Refining an antibody Fv against a Stenotrophomonas cold-shock protein

The target is a cold-shock protein from Stenotrophomonas: MADTGLFLLSDVFGQEDDSGRLLQVTQVVCRCLECSCRFTGRPNEGLIDLPGGAILSCPKCPNRQAISLARFADFLQKNV

The starting Fv, with heavy (HC) and light (LC) chains each numbered sequentially: VH: EVKLLESGGGLVQPGGSQKLSCAASGFTFSSYQMSWVRQAPGKGLEWIGEISPGGGTTNYTPSLKDKFIISRDNAKNTLYLQMSKVRSEDTALYYCAREDHKGMDYWGQGTTLTVSS VL: DIVMTQAAFSNPVTLGTSASISCRSSKSLTLSNGIAVLYWYLQKPGQSPQLLIYQGSKRASGVPDRFSSSGSGTDFTLRISRVEAEDVGVYYCAQDLQNLLTFGGGTKLEIK

Modelled complex:
């Protein structure tokens, strides 16, 4: 699990190019560190796609964080 | 007033299928994660699984993952548990519960499933 | 899987005295922010479970302050001061650290 300061990430899923570079995050399994809510960030449920990253938004409190694709990719490498 | 009412229990034969319902009222159903929990006669609580507020994510106790399907209809304020290939050990009182960041804060009264030959 | 362990029975208590119920997890439940993802539920005879404690030590709405929970990591204790007859039932600890919620086996509170 990886701590972003505002969320605890348990798993990350996304689409990669042919070289294995992460292009888009499509699902994040996580817990909000402000209110302890467990959720899976998905389109329309706590994950908002951005150019070069995504916003992870807690469904129960105002906590949210913009996280870069590079940071998500670092999680995938360290948690393989 | 938050209310959860389970239904659809009763007597079923081994190997059969059953669908349980949980009718919700008194809160914005589509904003809450929901759980199913069961309790066999004389036994403790066993978490079956949960479903996200939008219905897009489900999680299950691993041993039950292939037997049970949790779904919801937010337009009808109803949570469902579809059971297949039931066995005698599935005889239990089945509760639905509302999840919050504070835990399962409201529970229904439960509906009893009895699996017999 | 995270296993939650409780004794099946508490030591019987006299009304008006204190009781303690222990819970141990197979893995630390304390997050990096210091919050434990540990819960206590009470099931009174013939009733549905009710939430008592969340986040390791916080009382749910309407729960009297004579209920308290302490501990961290893997060891947690629910304390009930001035035990009343209505406190009889089975007390379950639970955790939801990951996408798998597990209950302890339950501890039955007995009155002398």
């Amino acid at each position: 699990m990886a701590d972003t300061g505002l969320f605890l990430l348990s798993d990350v899923f996304g689409q990669e190019d042919d070289s294995g570079r992460l292009l888009q995050v499509t699902q994040v399994v996580c817990r909000c560190l402000e209110c302890s809510c467990r959720f899976t960030g998905r389109p329309n449920e706590g994950l908002i796609d951005l150019p070069g990253g995504a916003i992870l938004s807690c469904p129960k409190c105002p906590n949210r964080q913009a996280i870069s694709l590079a940071r998500f990719a670092d999680f995938l490498q360290k948690n393989v | 007033e938050v209310k959860l009412l389970e239904s659809g229990g009763g007597l079923v034969q081994p190997g059969g299928s059953q669908k349980l319902s949980c009718a919700a009222s008194g809160f914005t159903f589509s904003s809450y994660q929901m759980s199913w929990v069961r309790q066999a006669p004389g036994k403790g609580l066993e978490w079956i699984g949960e479903i996200s507020p939008g219905g897009g994510t489900t999680n299950y106790t691993p041993s039950l993952k292939d037997k049970f399907i949790i779904s919801r209809d937010n337009a009808k304020n109803t949570l469902y548990l579809q059971m297949s290939k039931v066995r005698s050990e599935d005889t239990a009182l089945y509760y639905c519960a509302r999840e919050d960041h504070k835990g399962m804060d409201y529970w229904g009264q439960g509906t009893t499933l009895t699996v017999s030959s | 899987d995270i296993v939650m362990t409780q004794a099946a029975f508490s030591n019987p208590v006299t009304l008006g005295t204190s009781a303690s119920i222990s819970c141990r997890s197979s893995k630390s439940l304390t997050l990096s922010n210091g919050i434990a993802v540990l819960y206590w539920y009470l099931q009174k005879p013939g009733q549905s479970p009710q939430l008592l404690i969340y986040q390791g030590s916080k009382r749910a709405s309407g729960v009297p302050d004579r209920f308290s929970s302490s501990g961290s990591g893997t060891d947690f204790t629910l304390r009930i001061s001035r035990v009343e007859a209505e406190d009889v039932g089975v007390y379950y600890c639970a955790q939801d650290l990951q996408n798998l919620l597990t209950f302890g086996g339950g501890t039955k509170l007995e009155i002398k």

All structures and effects on binding are a prediction model's presumably reasonable guesses, not measurements.

1. The first candidate combines HC D100->Y and LC V37->W. The aspartate grazes target K60, and the valine rests against target R31. The modelled interaction gets far weaker, so the starting design remains the reference, the best design so far. The model finds no reliable way to seat this antibody. Either aromatic ring could be crowding the interface.

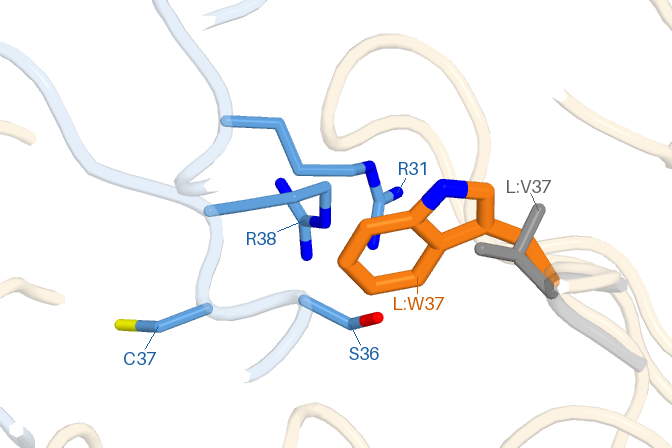
LC V37->W overlaid on the earlier pose near target R31, S36, C37 and R38, with the old side chain gray, the new one orange and target residues blue. Each close-up shows one of several predicted models, with close polar atoms joined by dashes; the text counts only contacts that most of the models share.

2. LC N99->Y replaces an asparagine that hydrogen-bonds to target R38. Predicted binding is about the same, and the reference stays. Tyrosine only brushes R38, but LC Q55 gains a hydrogen bond to target S36, which may offset the lost one.

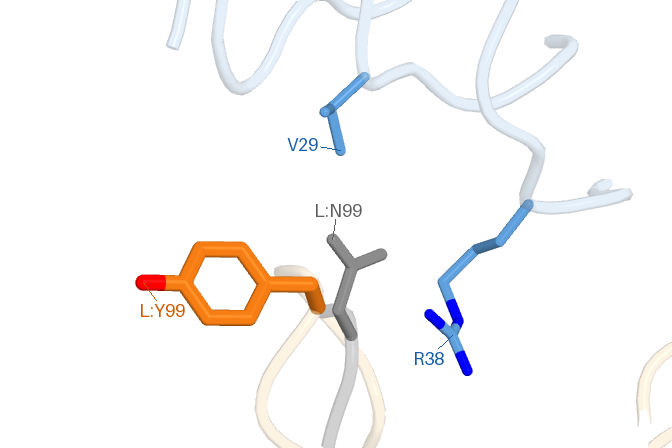
LC N99->Y with target V29 and R38.

3. HC G55->R comes paired with LC V37->L. The glycine has no lasting target contact, while the valine lies against target R31. The result is a large predicted loss, and both are dropped. With the complex too uncertain to read, the cause is open: the HC loop may need glycine's flexibility, or LC 37 may lack room for leucine.

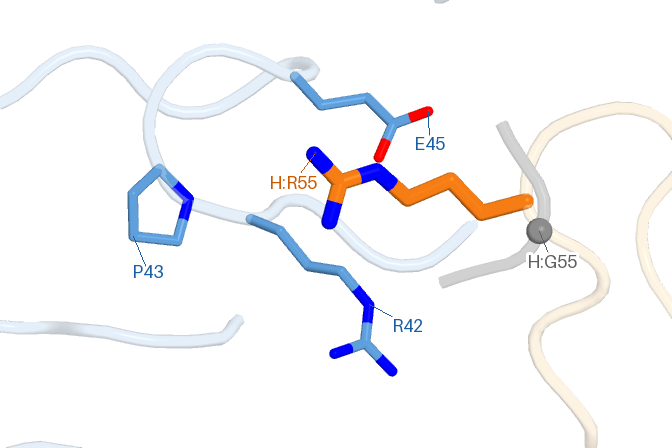
HC G55->R with target R42, P43 and E45.

4. HC E50->D shortens an acid that forms a salt bridge with target R38, and LC S32->R replaces a serine hydrogen-bonded to target D3. Together they are expected to hurt, so neither is kept. Aspartate still bridges to R38, and arginine lies against D3 in a new salt bridge. These contacts do not explain the loss.

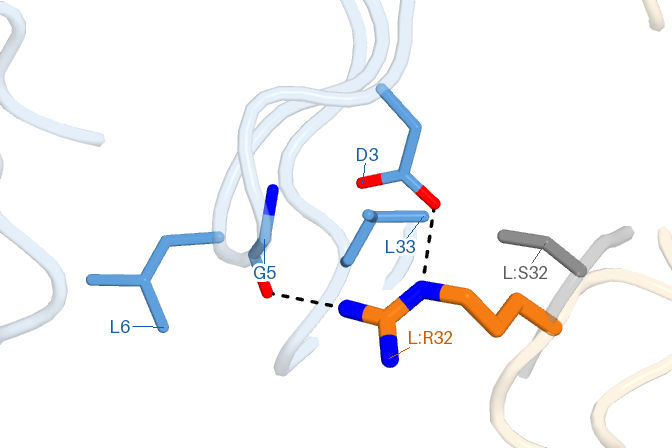
LC S32->R with target D3, G5, L6 and L33.

5. Next are HC Q33->A and LC D96->W. The glutamine skims target R38, whereas the aspartate forms salt bridges with both target R31 and R38, plus a backbone hydrogen bond to R31. Predicted binding falls sharply, and the reference holds. No dependable binding arrangement emerges. Trading an acid that serves two arginines for a bulky neutral ring is the likelier cause, though it is not tested alone.

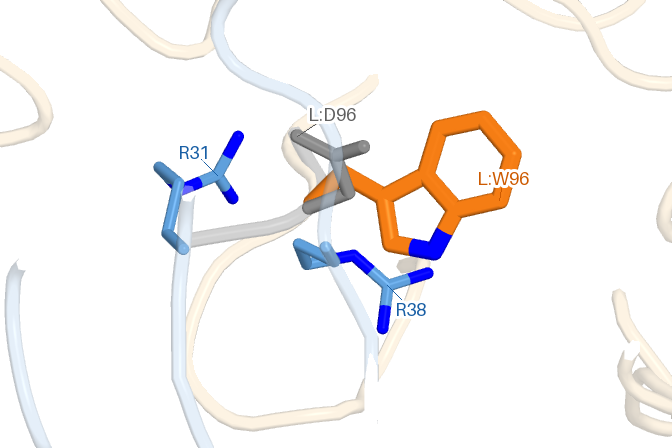
LC D96->W overlaid on the earlier pose, with target R31 and R38.

6. LC V37->A trims the valine that sits against target R31. The modelled interaction is essentially unchanged, and valine stays. Alanine hardly reaches R31, suggesting that this packing contributes little.

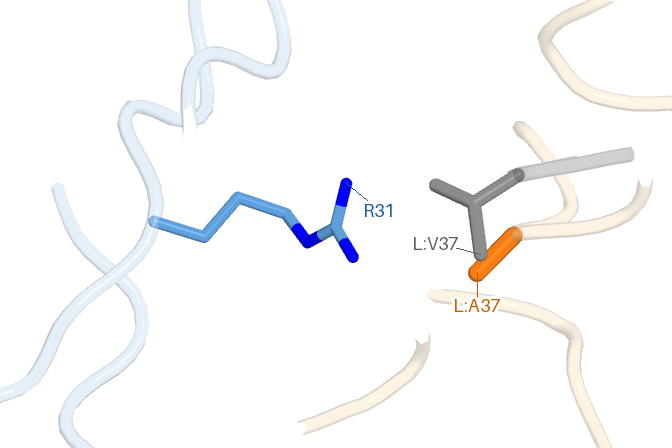
LC V37->A with target R31.

7. This candidate joins HC Y32->H with LC L29->I. The tyrosine lightly touches target K60, and the leucine makes no consistent target contact. The pair is expected neither to help nor to hurt, and is set aside. Histidine is just as marginal at K60 and isoleucine remains out of contact, so the target probably sees much the same surface.

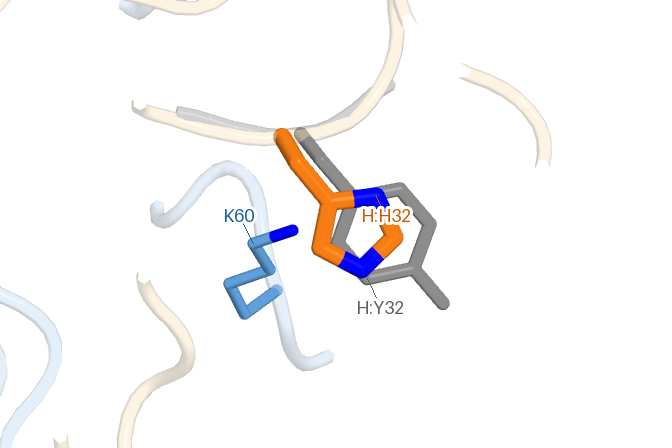
HC Y32->H with target K60.

8. LC N99->Q adds one methylene to the amide side chain that hydrogen-bonds to target R38. The modelled interaction gets stronger, making this the new reference. Glutamine keeps that bond, nestles against target V29 and R38, and hydrogen-bonds to the backbone of target C30. The extra reach likely lets a flexible amide fit this strand in a way the rigid tyrosine ring cannot.

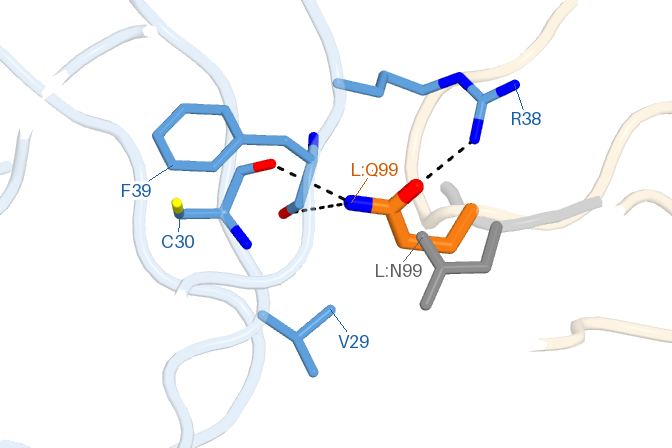
LC N99->Q with target V29, C30, R38 and F39.

9. HC Y32->D changes the tyrosine at the fringe of target K60, while LC S32->T changes the serine hydrogen-bonded to target D3. This brings a predicted gain, and both enter the reference. Aspartate forms a salt bridge with K60, and threonine keeps the D3 bond while adding packing. A negative charge plausibly suits the lysine better than tyrosine or histidine does, but threonine's extra methyl may also contribute.

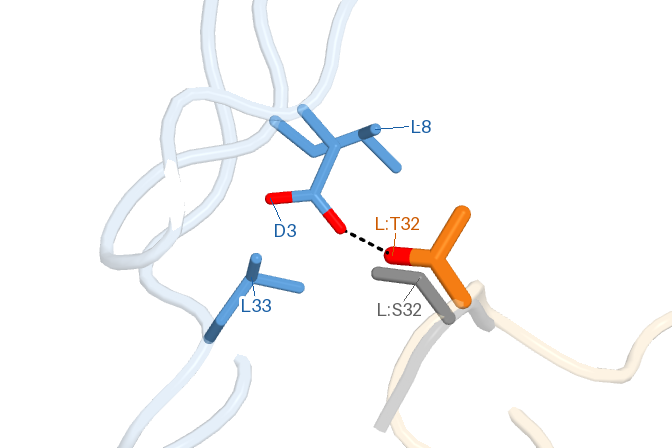
LC S32->T with target D3, L8 and L33.

10. HC E99->W replaces a glutamate that has a salt bridge to target R38 in the reference. The modelled interaction weakens, so glutamate stays. Tryptophan finds no stable target contact, and LC Q55 shifts its hydrogen bond from the target's C35 backbone to S36. Losing the charge pair is the probable cost.

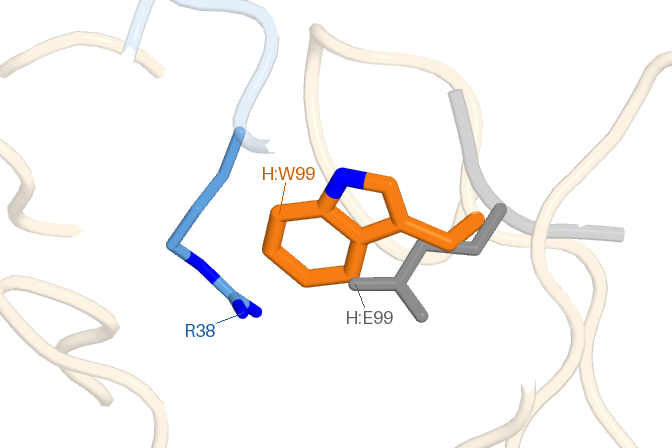
HC E99->W with target R38.

11. HC G54->L is tried with HC H101->N. The glycine just reaches target E45, and the histidine lies against target C35 and C37. The pair is expected to help, and both are carried forward. Leucine packs against E45 and hydrogen-bonds to it through its own backbone. Asparagine keeps both cysteine contacts and adds a hydrogen bond to the C35 backbone. At target R38, LC Q98 gains a backbone hydrogen bond while LC D96 loses its packing. The new bonds may explain the gain, but neither replacement can be credited alone.

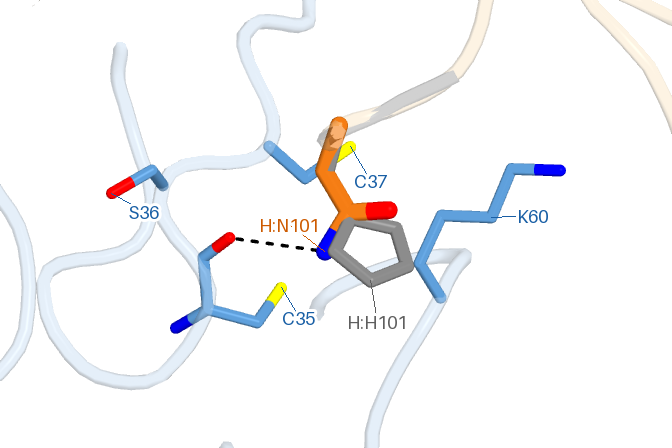
HC H101->N with target C35, S36, C37 and K60.

12. LC L29->I now appears by itself, at a leucine with no persistent target contact. Predicted binding holds level, and the reference is unchanged. Although LC D96 regains its packing against target R38, isoleucine stays off the interface, which probably explains why the swap matters so little.

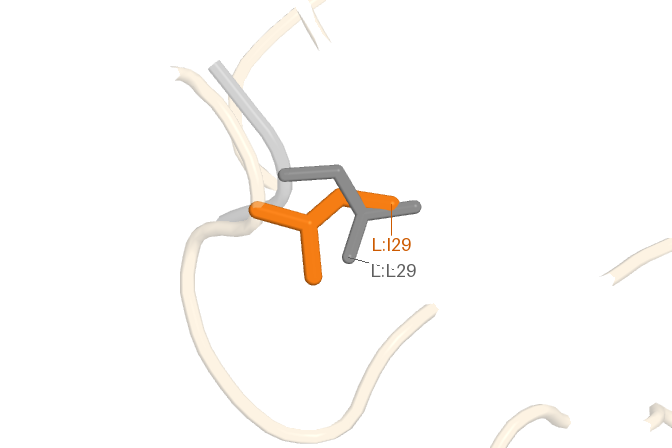
LC L29->I, with no target residue near enough to draw.

13. HC N59->G removes a side chain that only grazes target R38. A predicted loss follows, and asparagine is retained. Glycine makes no regular contact with the target. So faint a lost contact hardly explains the result; perhaps glycine loosens the surrounding antibody structure.

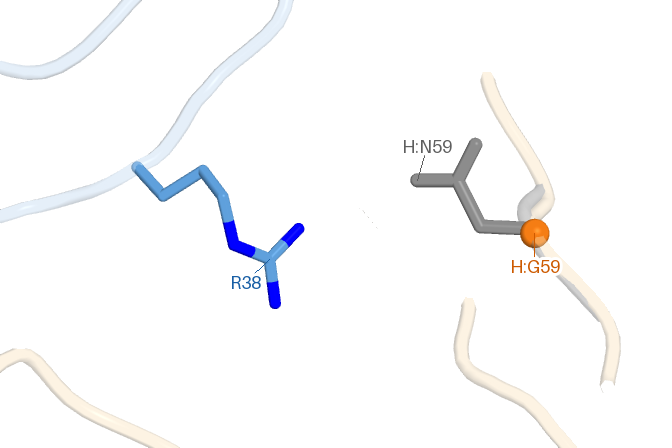
HC N59->G with target R38.

14. LC L97->F enlarges a leucine that rests on target M1 and uses its backbone to hydrogen-bond to target R31. The modelled interaction is about as strong as before, so leucine stays. Phenylalanine keeps the M1 contact but loses the R31 bond. At target R38, LC D96 regains packing and LC Q98 loses its backbone bond. These shifts may roughly cancel.

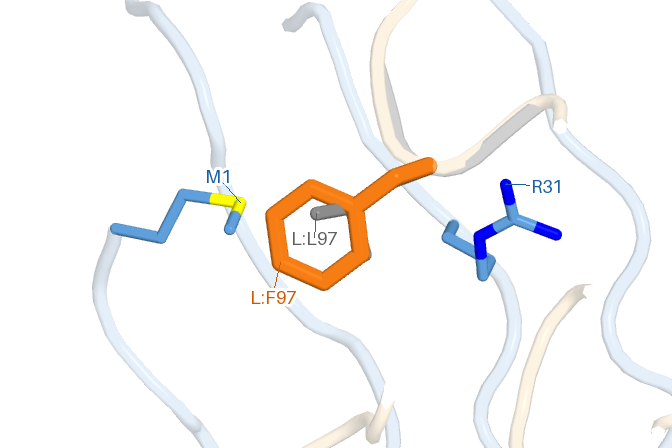
LC L97->F with target M1 and R31.

15. LC N33->W and LC Q99->W replace two amides. The asparagine touches target L33 and hydrogen-bonds to its backbone; the glutamine touches target V29 and R38 and hydrogen-bonds to the latter. The pair is expected to hurt badly and is discarded. Both bonds vanish, although LC W33 still meets L33 and LC W99 spreads over target M1, S10, V29, C30, R31 and R38. LC Q55 and D96 gain contacts, but HC S31 and L54 lose backbone bonds to target K60 and E45, and HC T57 loses its packing against target T40. The rings may be levering the target away from the HC.

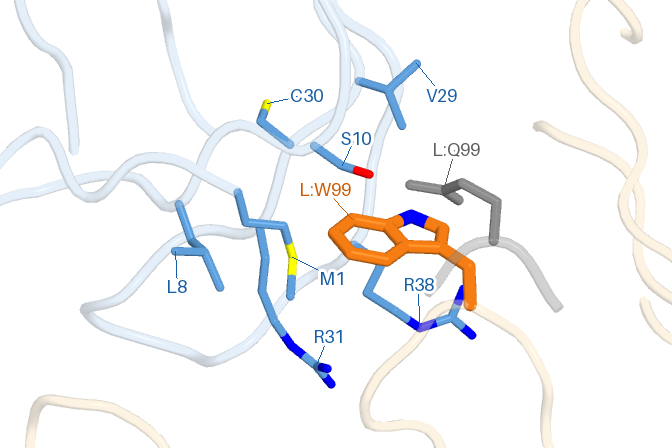
LC Q99->W with target M1, L8, S10, V29, C30, R31 and R38.

16. LC V37->A returns on the current reference, where valine still leans on target R31. The prediction shows no real change, and valine is kept. Alanine scarcely meets R31. LC D96 and Q98 lose backbone bonds to target R38 but gain packing against target R38 and M1, respectively. Valine's contact again looks dispensable.

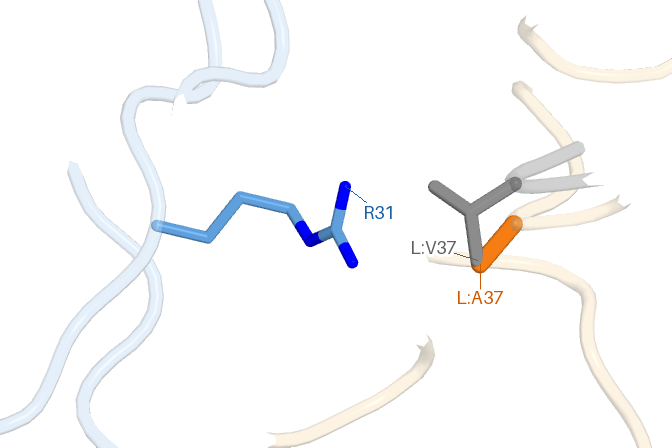
LC V37->A beside target R31.

17. LC Q98->M replaces a glutamine whose backbone hydrogen-bonds to target R38. There is no clear predicted gain or loss, and the reference stands. That bond disappears, while methionine settles against target M1 and LC D96 against R38, apparently an even trade.

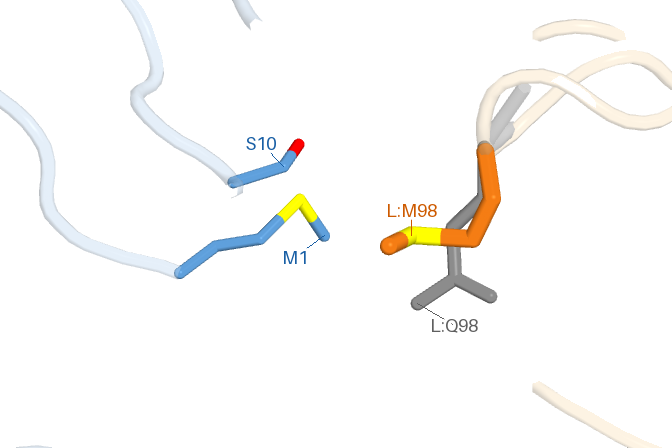
LC Q98->M with target M1 and S10.

The best design is candidate 11, carrying HC Y32->D, G54->L and H101->N with LC S32->T and N99->Q. It is predicted to bind far better than the start, with moderate confidence in the modelled interface.

Its sequence: VH: EVKLLESGGGLVQPGGSQKLSCAASGFTFSSDQMSWVRQAPGKGLEWIGEISPLGGTTNYTPSLKDKFIISRDNAKNTLYLQMSKVRSEDTALYYCAREDNKGMDYWGQGTTLTVSS VL: DIVMTQAAFSNPVTLGTSASISCRSSKSLTLTNGIAVLYWYLQKPGQSPQLLIYQGSKRASGVPDRFSSSGSGTDFTLRISRVEAEDVGVYYCAQDLQQLLTFGGGTKLEIK

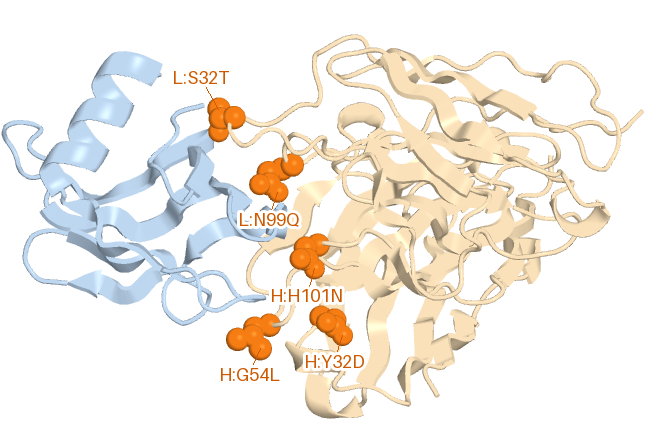
The final complex, with the target pale blue, the antibody pale orange and side chains that differ from the start as orange spheres.

The predictions favor acids facing this target's basic residues: HC E50 and E99 at target R38, LC D96 at both R31 and R38, and HC D32 at target K60. Around them they favor amides that both pack and hydrogen-bond: LC Q99 at target V29 and R38, HC N101 at target C35 and C37, and LC N33 at target L33. A small hydroxyl side chain at LC 32 meets target D3, and leucine at HC 54 meets target E45. Of the retained replacements, only LC Q99 is shown to help the prediction on its own.

The predictions argue against removing the acids around target R38, or putting glycine at HC 59. Every candidate that adds tryptophan loses predicted binding, even when it touches more of the target. LC 37 tolerates alanine, while larger residues there are suspect, though tried only in pairs. Hydrophobic swaps at LC 29, 97 and 98 change little. Overall, the model prefers matched charges and well-placed hydrogen bonds to sheer bulk.